The site on this target, a DGPF domain superfamily protein from Alcanivoracaceae, poses a mixed chemical problem. A binder must cover exposed leucine and proline side chains, meet the backbone of a β-strand, and face a patch where carboxylates lie close to arginines.

Target sequence: MKYLCLIYVNEDALERLPADERRALRDSARALRQQLRQHQRLHASGMVASTLTATTLRYRNERRQIEPGPATEGPVQLAGWLVLEAAHLDEALALAAHLPACRLGAVEVRPVTTAEETP

Starting minibinder, 92 residues: MDDEILAAAEKMIRWINRLRSRLHRKLRRGRDLDIYIIFTSDGREFAAQIYFKDGDLILLVAPAEDPDNWKVKVTIKFDEDGEISELDFKLN

The binder's first helix runs across target P68 and L52 toward the acidic E11, D12 and E15, while its first strand meets target I66. Each variant is compared with the incumbent, the best design so far. All structures and outcomes here are computational predictions, untested by experiment.

## Variant 1: I37H

The swap I37H, in the binder's first strand, ranks higher than the start and is carried forward. Isoleucine offers only nonpolar contact with target P68. Histidine keeps that contact, rests against T53, and hydrogen-bonds to T55 and the backbone of L52 and A54. Binder T40 also settles against target Q65 and I66. A ring with polar nitrogens appears to suit this partly polar surface.

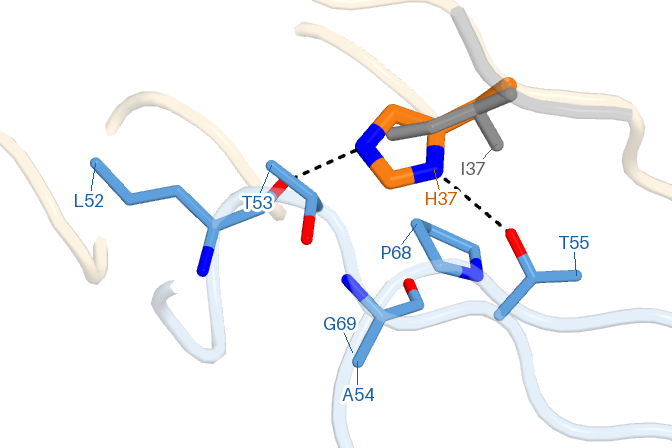
I37H, with the old side chain in gray, the new one in orange, and target residues including L52, T53, A54, T55 and P68 in blue. In every panel, a dashed line is a polar contact in that particular model; a bond that most other predictions lack is treated as absent in the text.

## Variant 2: H37S

With H37S, predicted affinity falls, so histidine stays. Serine only grazes target T55 and P68, and the ring's hydrogen bonds are gone. Polarity alone seems insufficient: the side chain must also reach its partners.

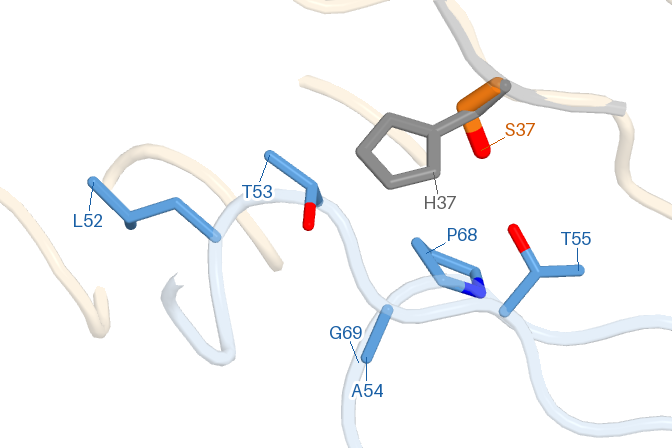
H37S beside target L52, T53, A54, T55 and P68.

## Variant 3: F39V

F39V ranks far lower than the incumbent, and the model cannot place the binder reliably. Binder F39, in the first strand, makes only glancing contact with target I66 and P68, too little to explain the loss. The ring may instead support the binder's own fold.

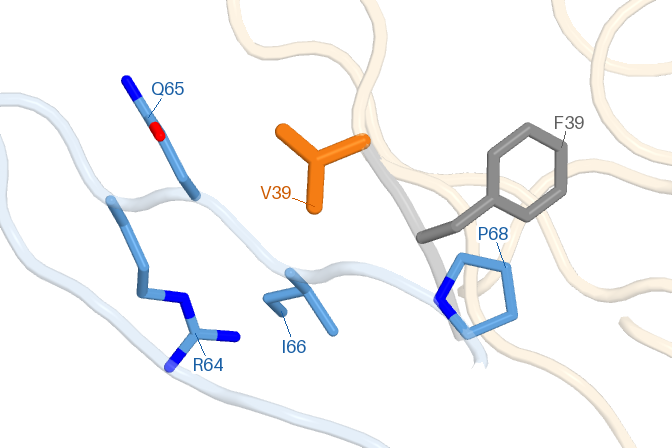
F39V, laid onto the incumbent's pose, near target R64, Q65, I66 and P68.

## Variant 4: L23E/K26L

The predicted effect of L23E/K26L is strongly negative. Both original helix residues lie against target L52, and the variant has no dependable docking geometry. A carboxylate beside that leucine would plausibly be costly to desolvate, but the paired swaps cannot be judged separately.

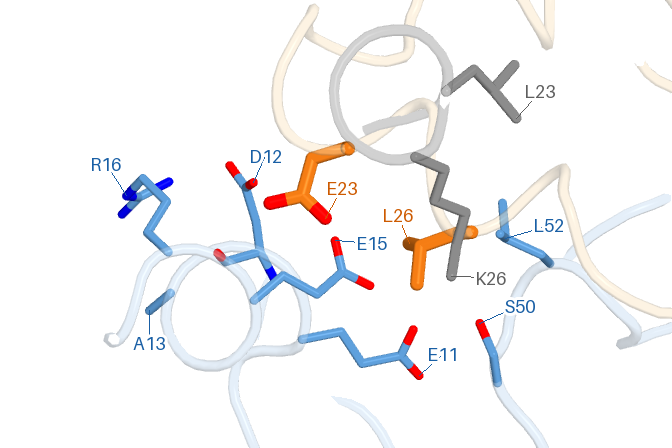
L23E/K26L, superposed on the incumbent's pose, with target E11, D12, E15 and L52.

## Variant 5: I35V/I38T

I35V/I38T leaves predicted affinity essentially unchanged, and the incumbent stands. In the binder's first strand, I35 contacts target L52 and I38 contacts target I66; their smaller replacements merely brush these partners. Loosening these particular contacts apparently costs little.

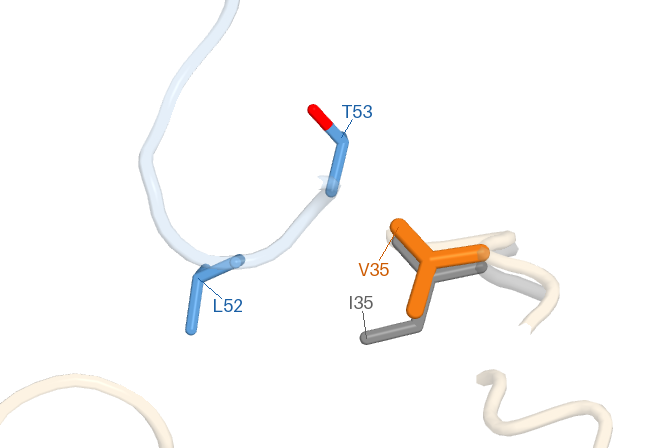
The I35V swap beside target L52 and T53.

## Variant 6: W15V/R29H

By the model, W15V/R29H is much less likely to bind, and no trustworthy complex emerges. Binder W15 spans target L52, P68 and G69 and hydrogen-bonds to the P68 backbone; binder R29, farther along the helix, bonds to the backbone of target E15. Valine has neither the indole's breadth nor its NH donor, a likely liability, although R29H may contribute.

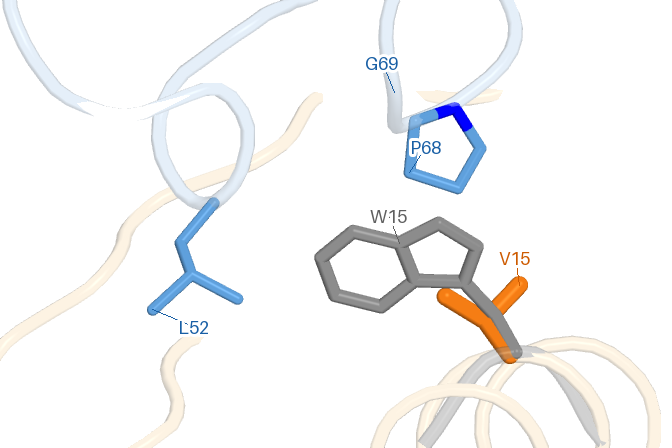
W15V, placed on the incumbent's pose, against target L52, P68 and G69.

## Variant 7: R22H

R22H, in the binder's helix, ranks lower. The arginine lies along target E11, D12 and L52, forms salt bridges with E11 and E15, and hydrogen-bonds to S50 and T51. Histidine, shorter and mostly neutral, simply leans on E15 and L52. Target E15 also loses its bridge to binder R25, and a new one from binder R31 evidently fails to compensate.

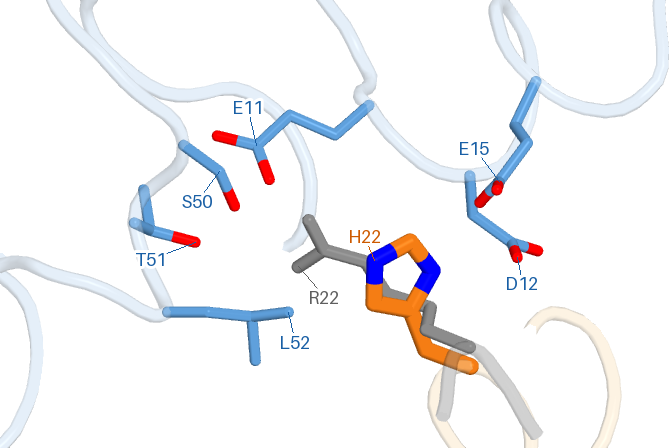
R22H among target E11, D12, E15, S50, T51 and L52.

## Variant 8: I35L

Predicted affinity rises sharply with I35L, which joins H37 in the incumbent. Both isomers touch target L52 from the first strand, so the contacts do not explain the gain. Moving the branch one carbon outward may give a closer fit.

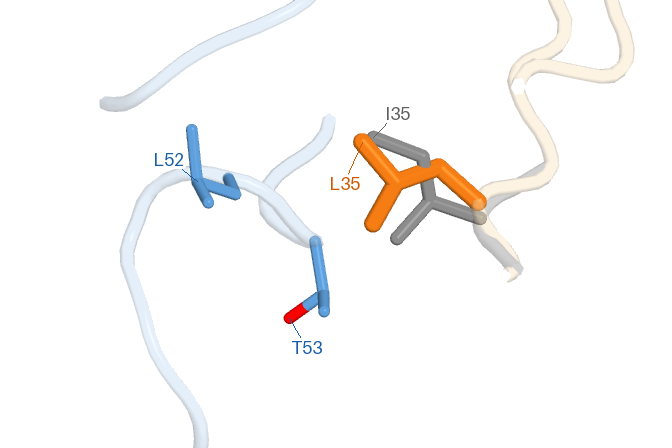
I35L next to target L52 and T53.

## Variant 9: R22Y

The binder swap R22Y has a large negative predicted effect. Tyrosine covers target E11, D12, E15 and L52 and hydrogen-bonds to E11, but arginine's salt bridges and its bonds to S50 and T51 disappear. Binder L19 also loses target L52, and binder H37 its bond to T55. Covering the acidic patch seems a poor substitute for pairing with its charge.

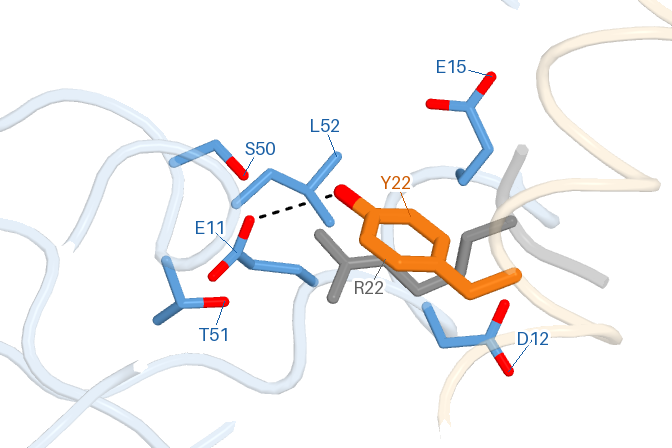
R22Y facing target E11, D12, E15 and L52.

## Variant 10: L23F/I38T

L23F/I38T ranks below the incumbent. Phenylalanine maintains the helix's contact with target L52, while threonine largely withdraws from target I66. Because I38T is tolerated alongside I35V, suspicion falls on the bulkier ring, though no variant isolates it.

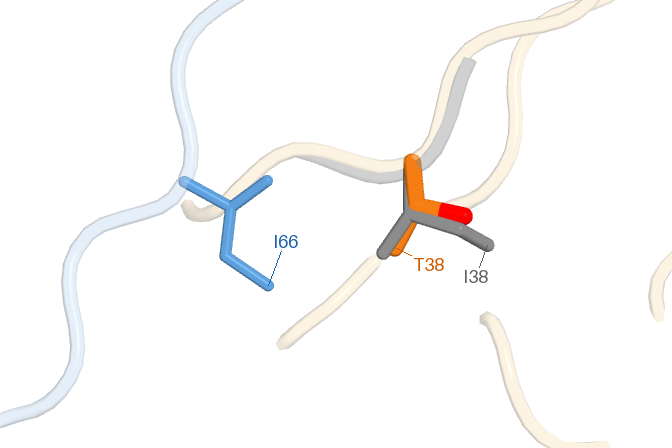
The I38T swap beside target I66.

## Variant 11: R22H/T40W

Predicted affinity falls steeply for R22H/T40W, and the binder's placement becomes uncertain. R22H, already unfavorable alone, removes the arginine bridging target E11 and E15. Binder T40 fits against target Q65 and I66 and pairs with the I66 backbone. Tryptophan may deepen the loss by crowding that strand pairing.

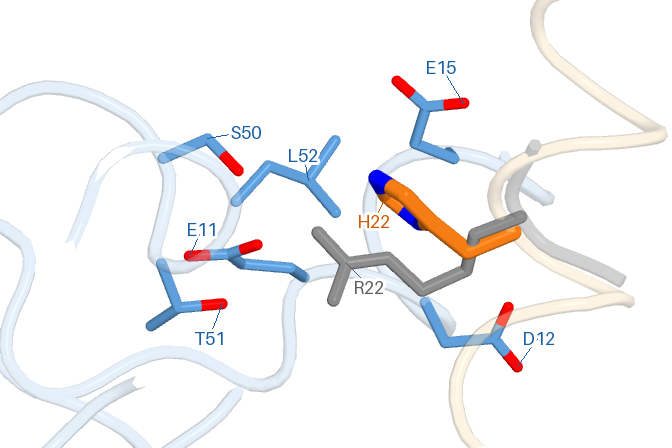
The R22H swap with target E11, D12, E15, S50, T51 and L52.

## Variant 12: R25F/R29D

R25F/R29D ranks far lower, with no reliable binding mode. In the incumbent's helix, R25 forms salt bridges with target D12 and E15, and R29 bonds to the E15 backbone. Trading these cations for an aromatic ring and a carboxylate probably spoils the match to the acidic patch, though each swap's share is unknown.

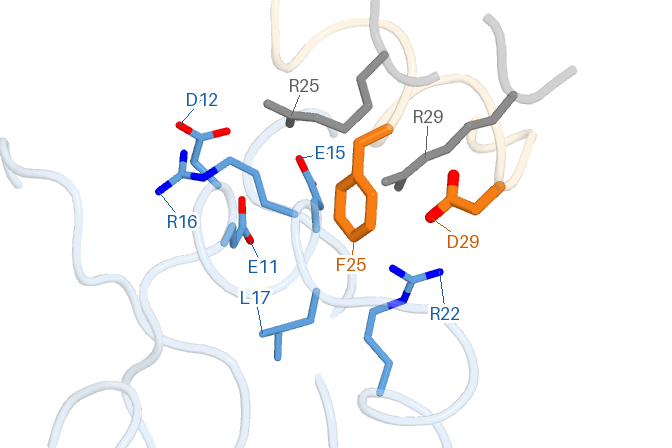
R25F/R29D, laid onto the incumbent's pose, near target D12, E15, R16 and R22.

## Variant 13: R29N/L35F

The model finds R29N/L35F much less likely to bind. Asparagine gives up the bond to the target E15 backbone, while phenylalanine still meets target L52. Binder K26 gains a salt bridge to E15, but binder H37 loses its bond to target T55. An oversized ring could disturb the strand, or the shortened helix side chain could be responsible.

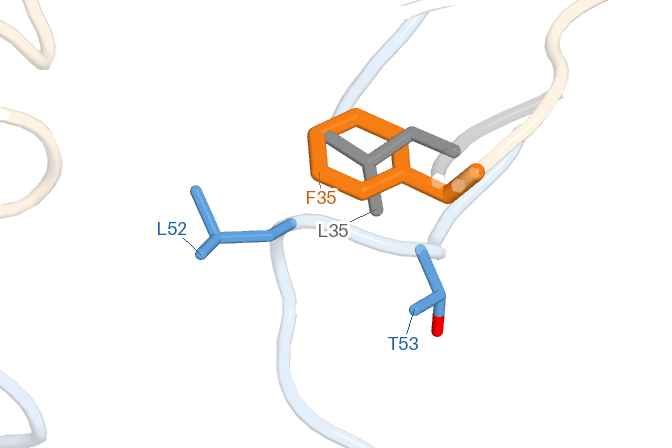
The L35F swap against target L52 and T53.

## Variant 14: K26R/E45R

For K26R/E45R, the predicted effect is negative. Binder E45, on the second strand, forms a salt bridge with target R64; the swap sets like charges side by side instead. Meanwhile binder positions 19, 23 and 26 all lose contact with target L52. Repulsion and a looser helix fit are both plausible causes.

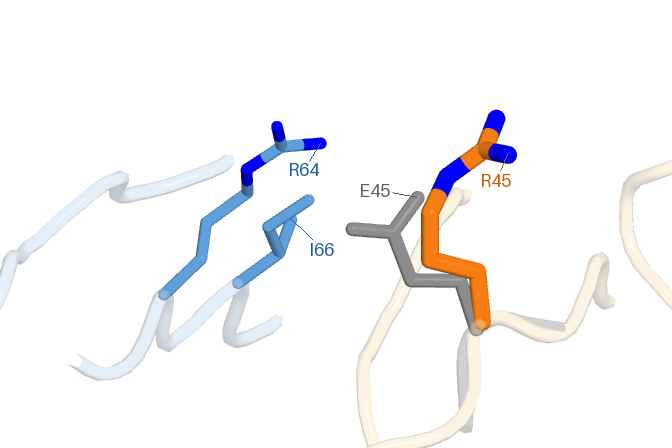
The E45R swap near target R64 and I66.

## Variant 15: R22F/R25M

With the binder swaps R22F/R25M, predicted affinity falls a long way. Phenylalanine lies over target E11, D12, E15 and L52, and methionine over E15 and R16, but neither can form a salt bridge. New links from binder S21 to target R16 and binder R31 to target E15 do not rescue the design. Again, charge appears to matter more than coverage.

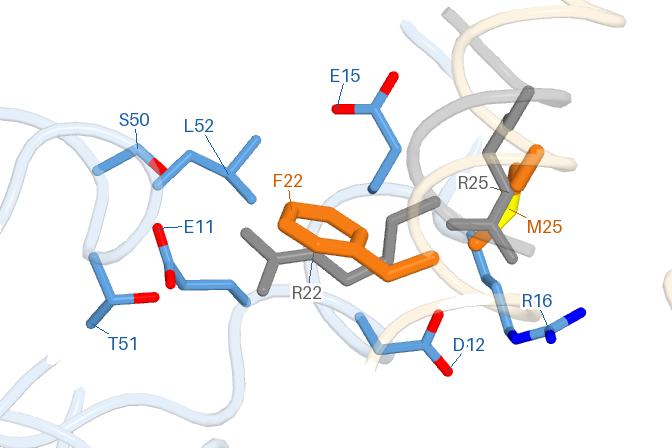
R22F/R25M across target E11, D12, E15, R16 and L52.

## Variant 16: R18K/R31E

R18K/R31E ranks higher, and both swaps enter the incumbent. Neither arginine nor lysine at helix position 18 engages the target consistently. Binder R31, in a loop, sits near the target's own R22, and glutamate removes that like-charge encounter without gaining a lasting partner. Relief of repulsion is a reasonable inference, although R18K may contribute. The gain comes despite binder K26 leaving target L52.

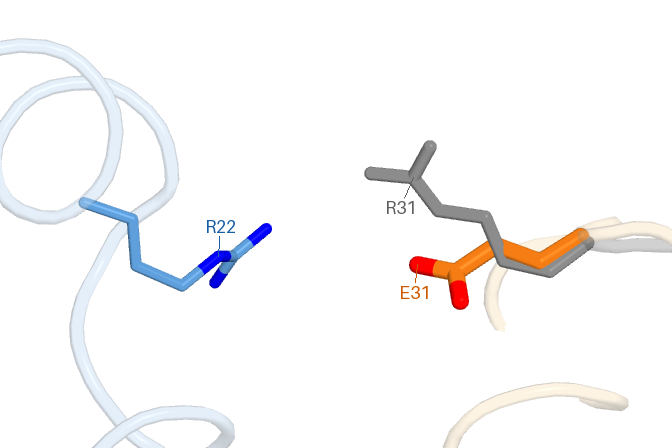
The R31E swap near target R22.

## Variant 17: F39N

F39N is far less likely to bind, by the model. Asparagine, like phenylalanine, only skims target I66 and P68. Small shifts elsewhere, including binder T40 parting from target Q65, hardly account for the result. Together with F39V, this suggests a structural role for the large nonpolar ring.

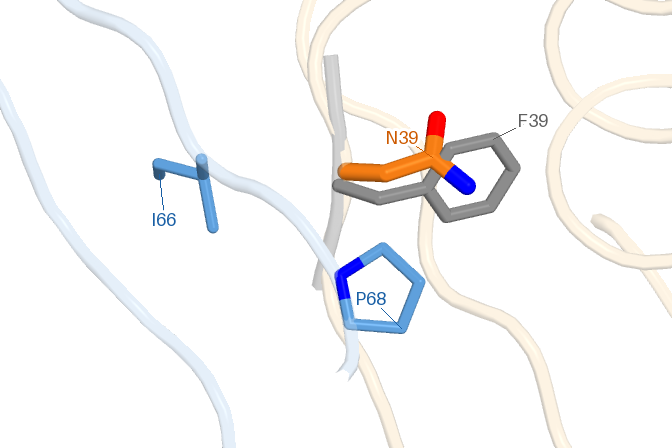
F39N beside target I66 and P68.

## Variant 18: R25V

The single swap R25V ranks much lower and leaves the complex poorly defined. Short, uncharged valine cannot reproduce the arginine's salt bridges to target D12 and E15. Their loss is the likely cause, perhaps compounded by valine's low helix propensity.

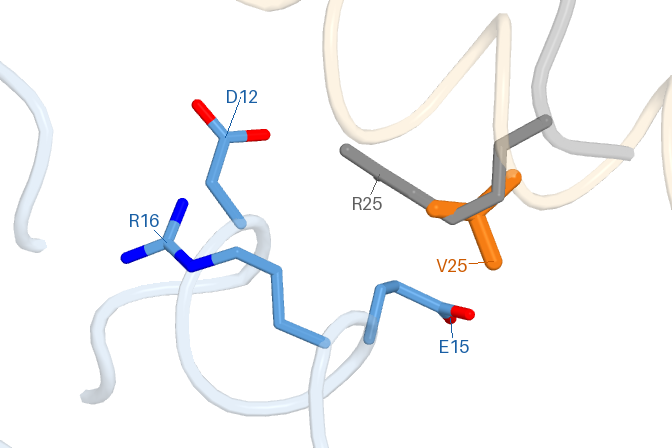
R25V, superposed on the incumbent's pose, with target D12, E15 and R16.

## Variant 19: L23G/R25K

L23G/R25K brings a large fall in predicted affinity. Glycine abandons target L52 and may loosen the helix. Lysine keeps the positive charge but lies near target R22 instead of bridging D12 and E15. Binder L27 takes over from L19 against target L52, and binder R22 loses its bridge to target E11. Either swap could drive this rearrangement.

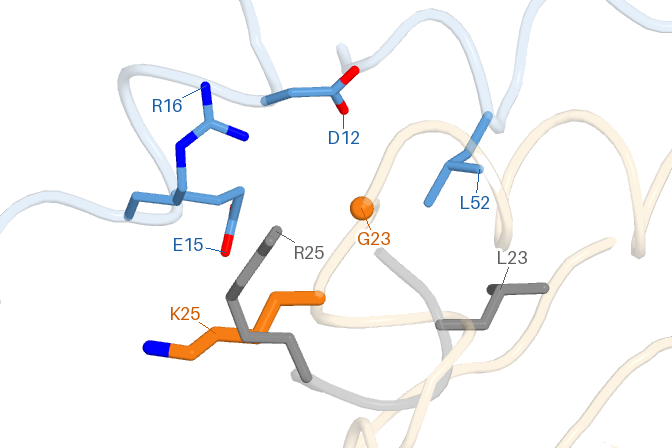
L23G/R25K with target D12, E15, R16 and L52.

## What the target asks of a binder

The best design is variant 16, which carries R18K/R31E/I35L/I37H. It ranks far higher than the start, and its interface is predicted with confidence.

Final sequence: MDDEILAAAEKMIRWINKLRSRLHRKLRRGEDLDLYHIFTSDGREFAAQIYFKDGDLILLVAPAEDPDNWKVKVTIKFDEDGEISELDFKLN

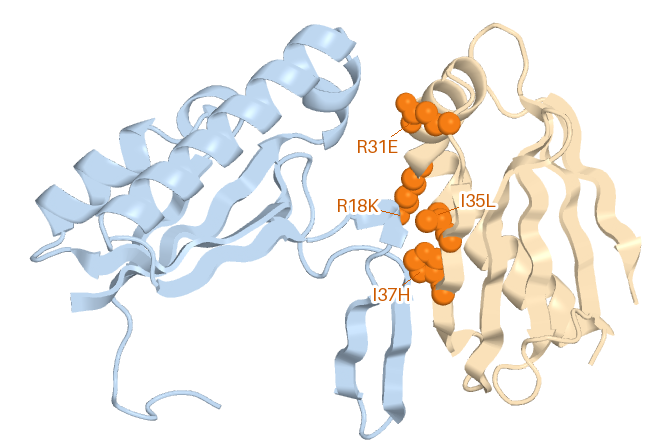
The final complex, with the target in pale blue, the binder in pale orange, and side chains that differ from the start as orange spheres.

At the acidic patch of target E11, D12 and E15, the predictions favor arginines at binder positions 22 and 25, whose reach and charge support salt bridges. Around target L52 and P68, they favor the binder's broad W15 with leucines at 19, 23 and 35. Shape counts at 35, where leucine ranks well above its isomer. Position 37 is best served by histidine, which combines surface contact with hydrogen bonds to target T55 and the L52 backbone.

Along the target strand, the favored design keeps binder T40 paired with target I66, binder E45 opposite target R64, and binder F39 as a probable structural support. The predictions argue against neutral replacements at binder 22 or 25 and smaller residues at 39. On the weaker evidence of paired swaps, they also discourage replacing binder W15, L23 or R29, adding aromatic bulk at 35 or 40, and placing positive charge at 31 or 45, where the target presents arginines of its own.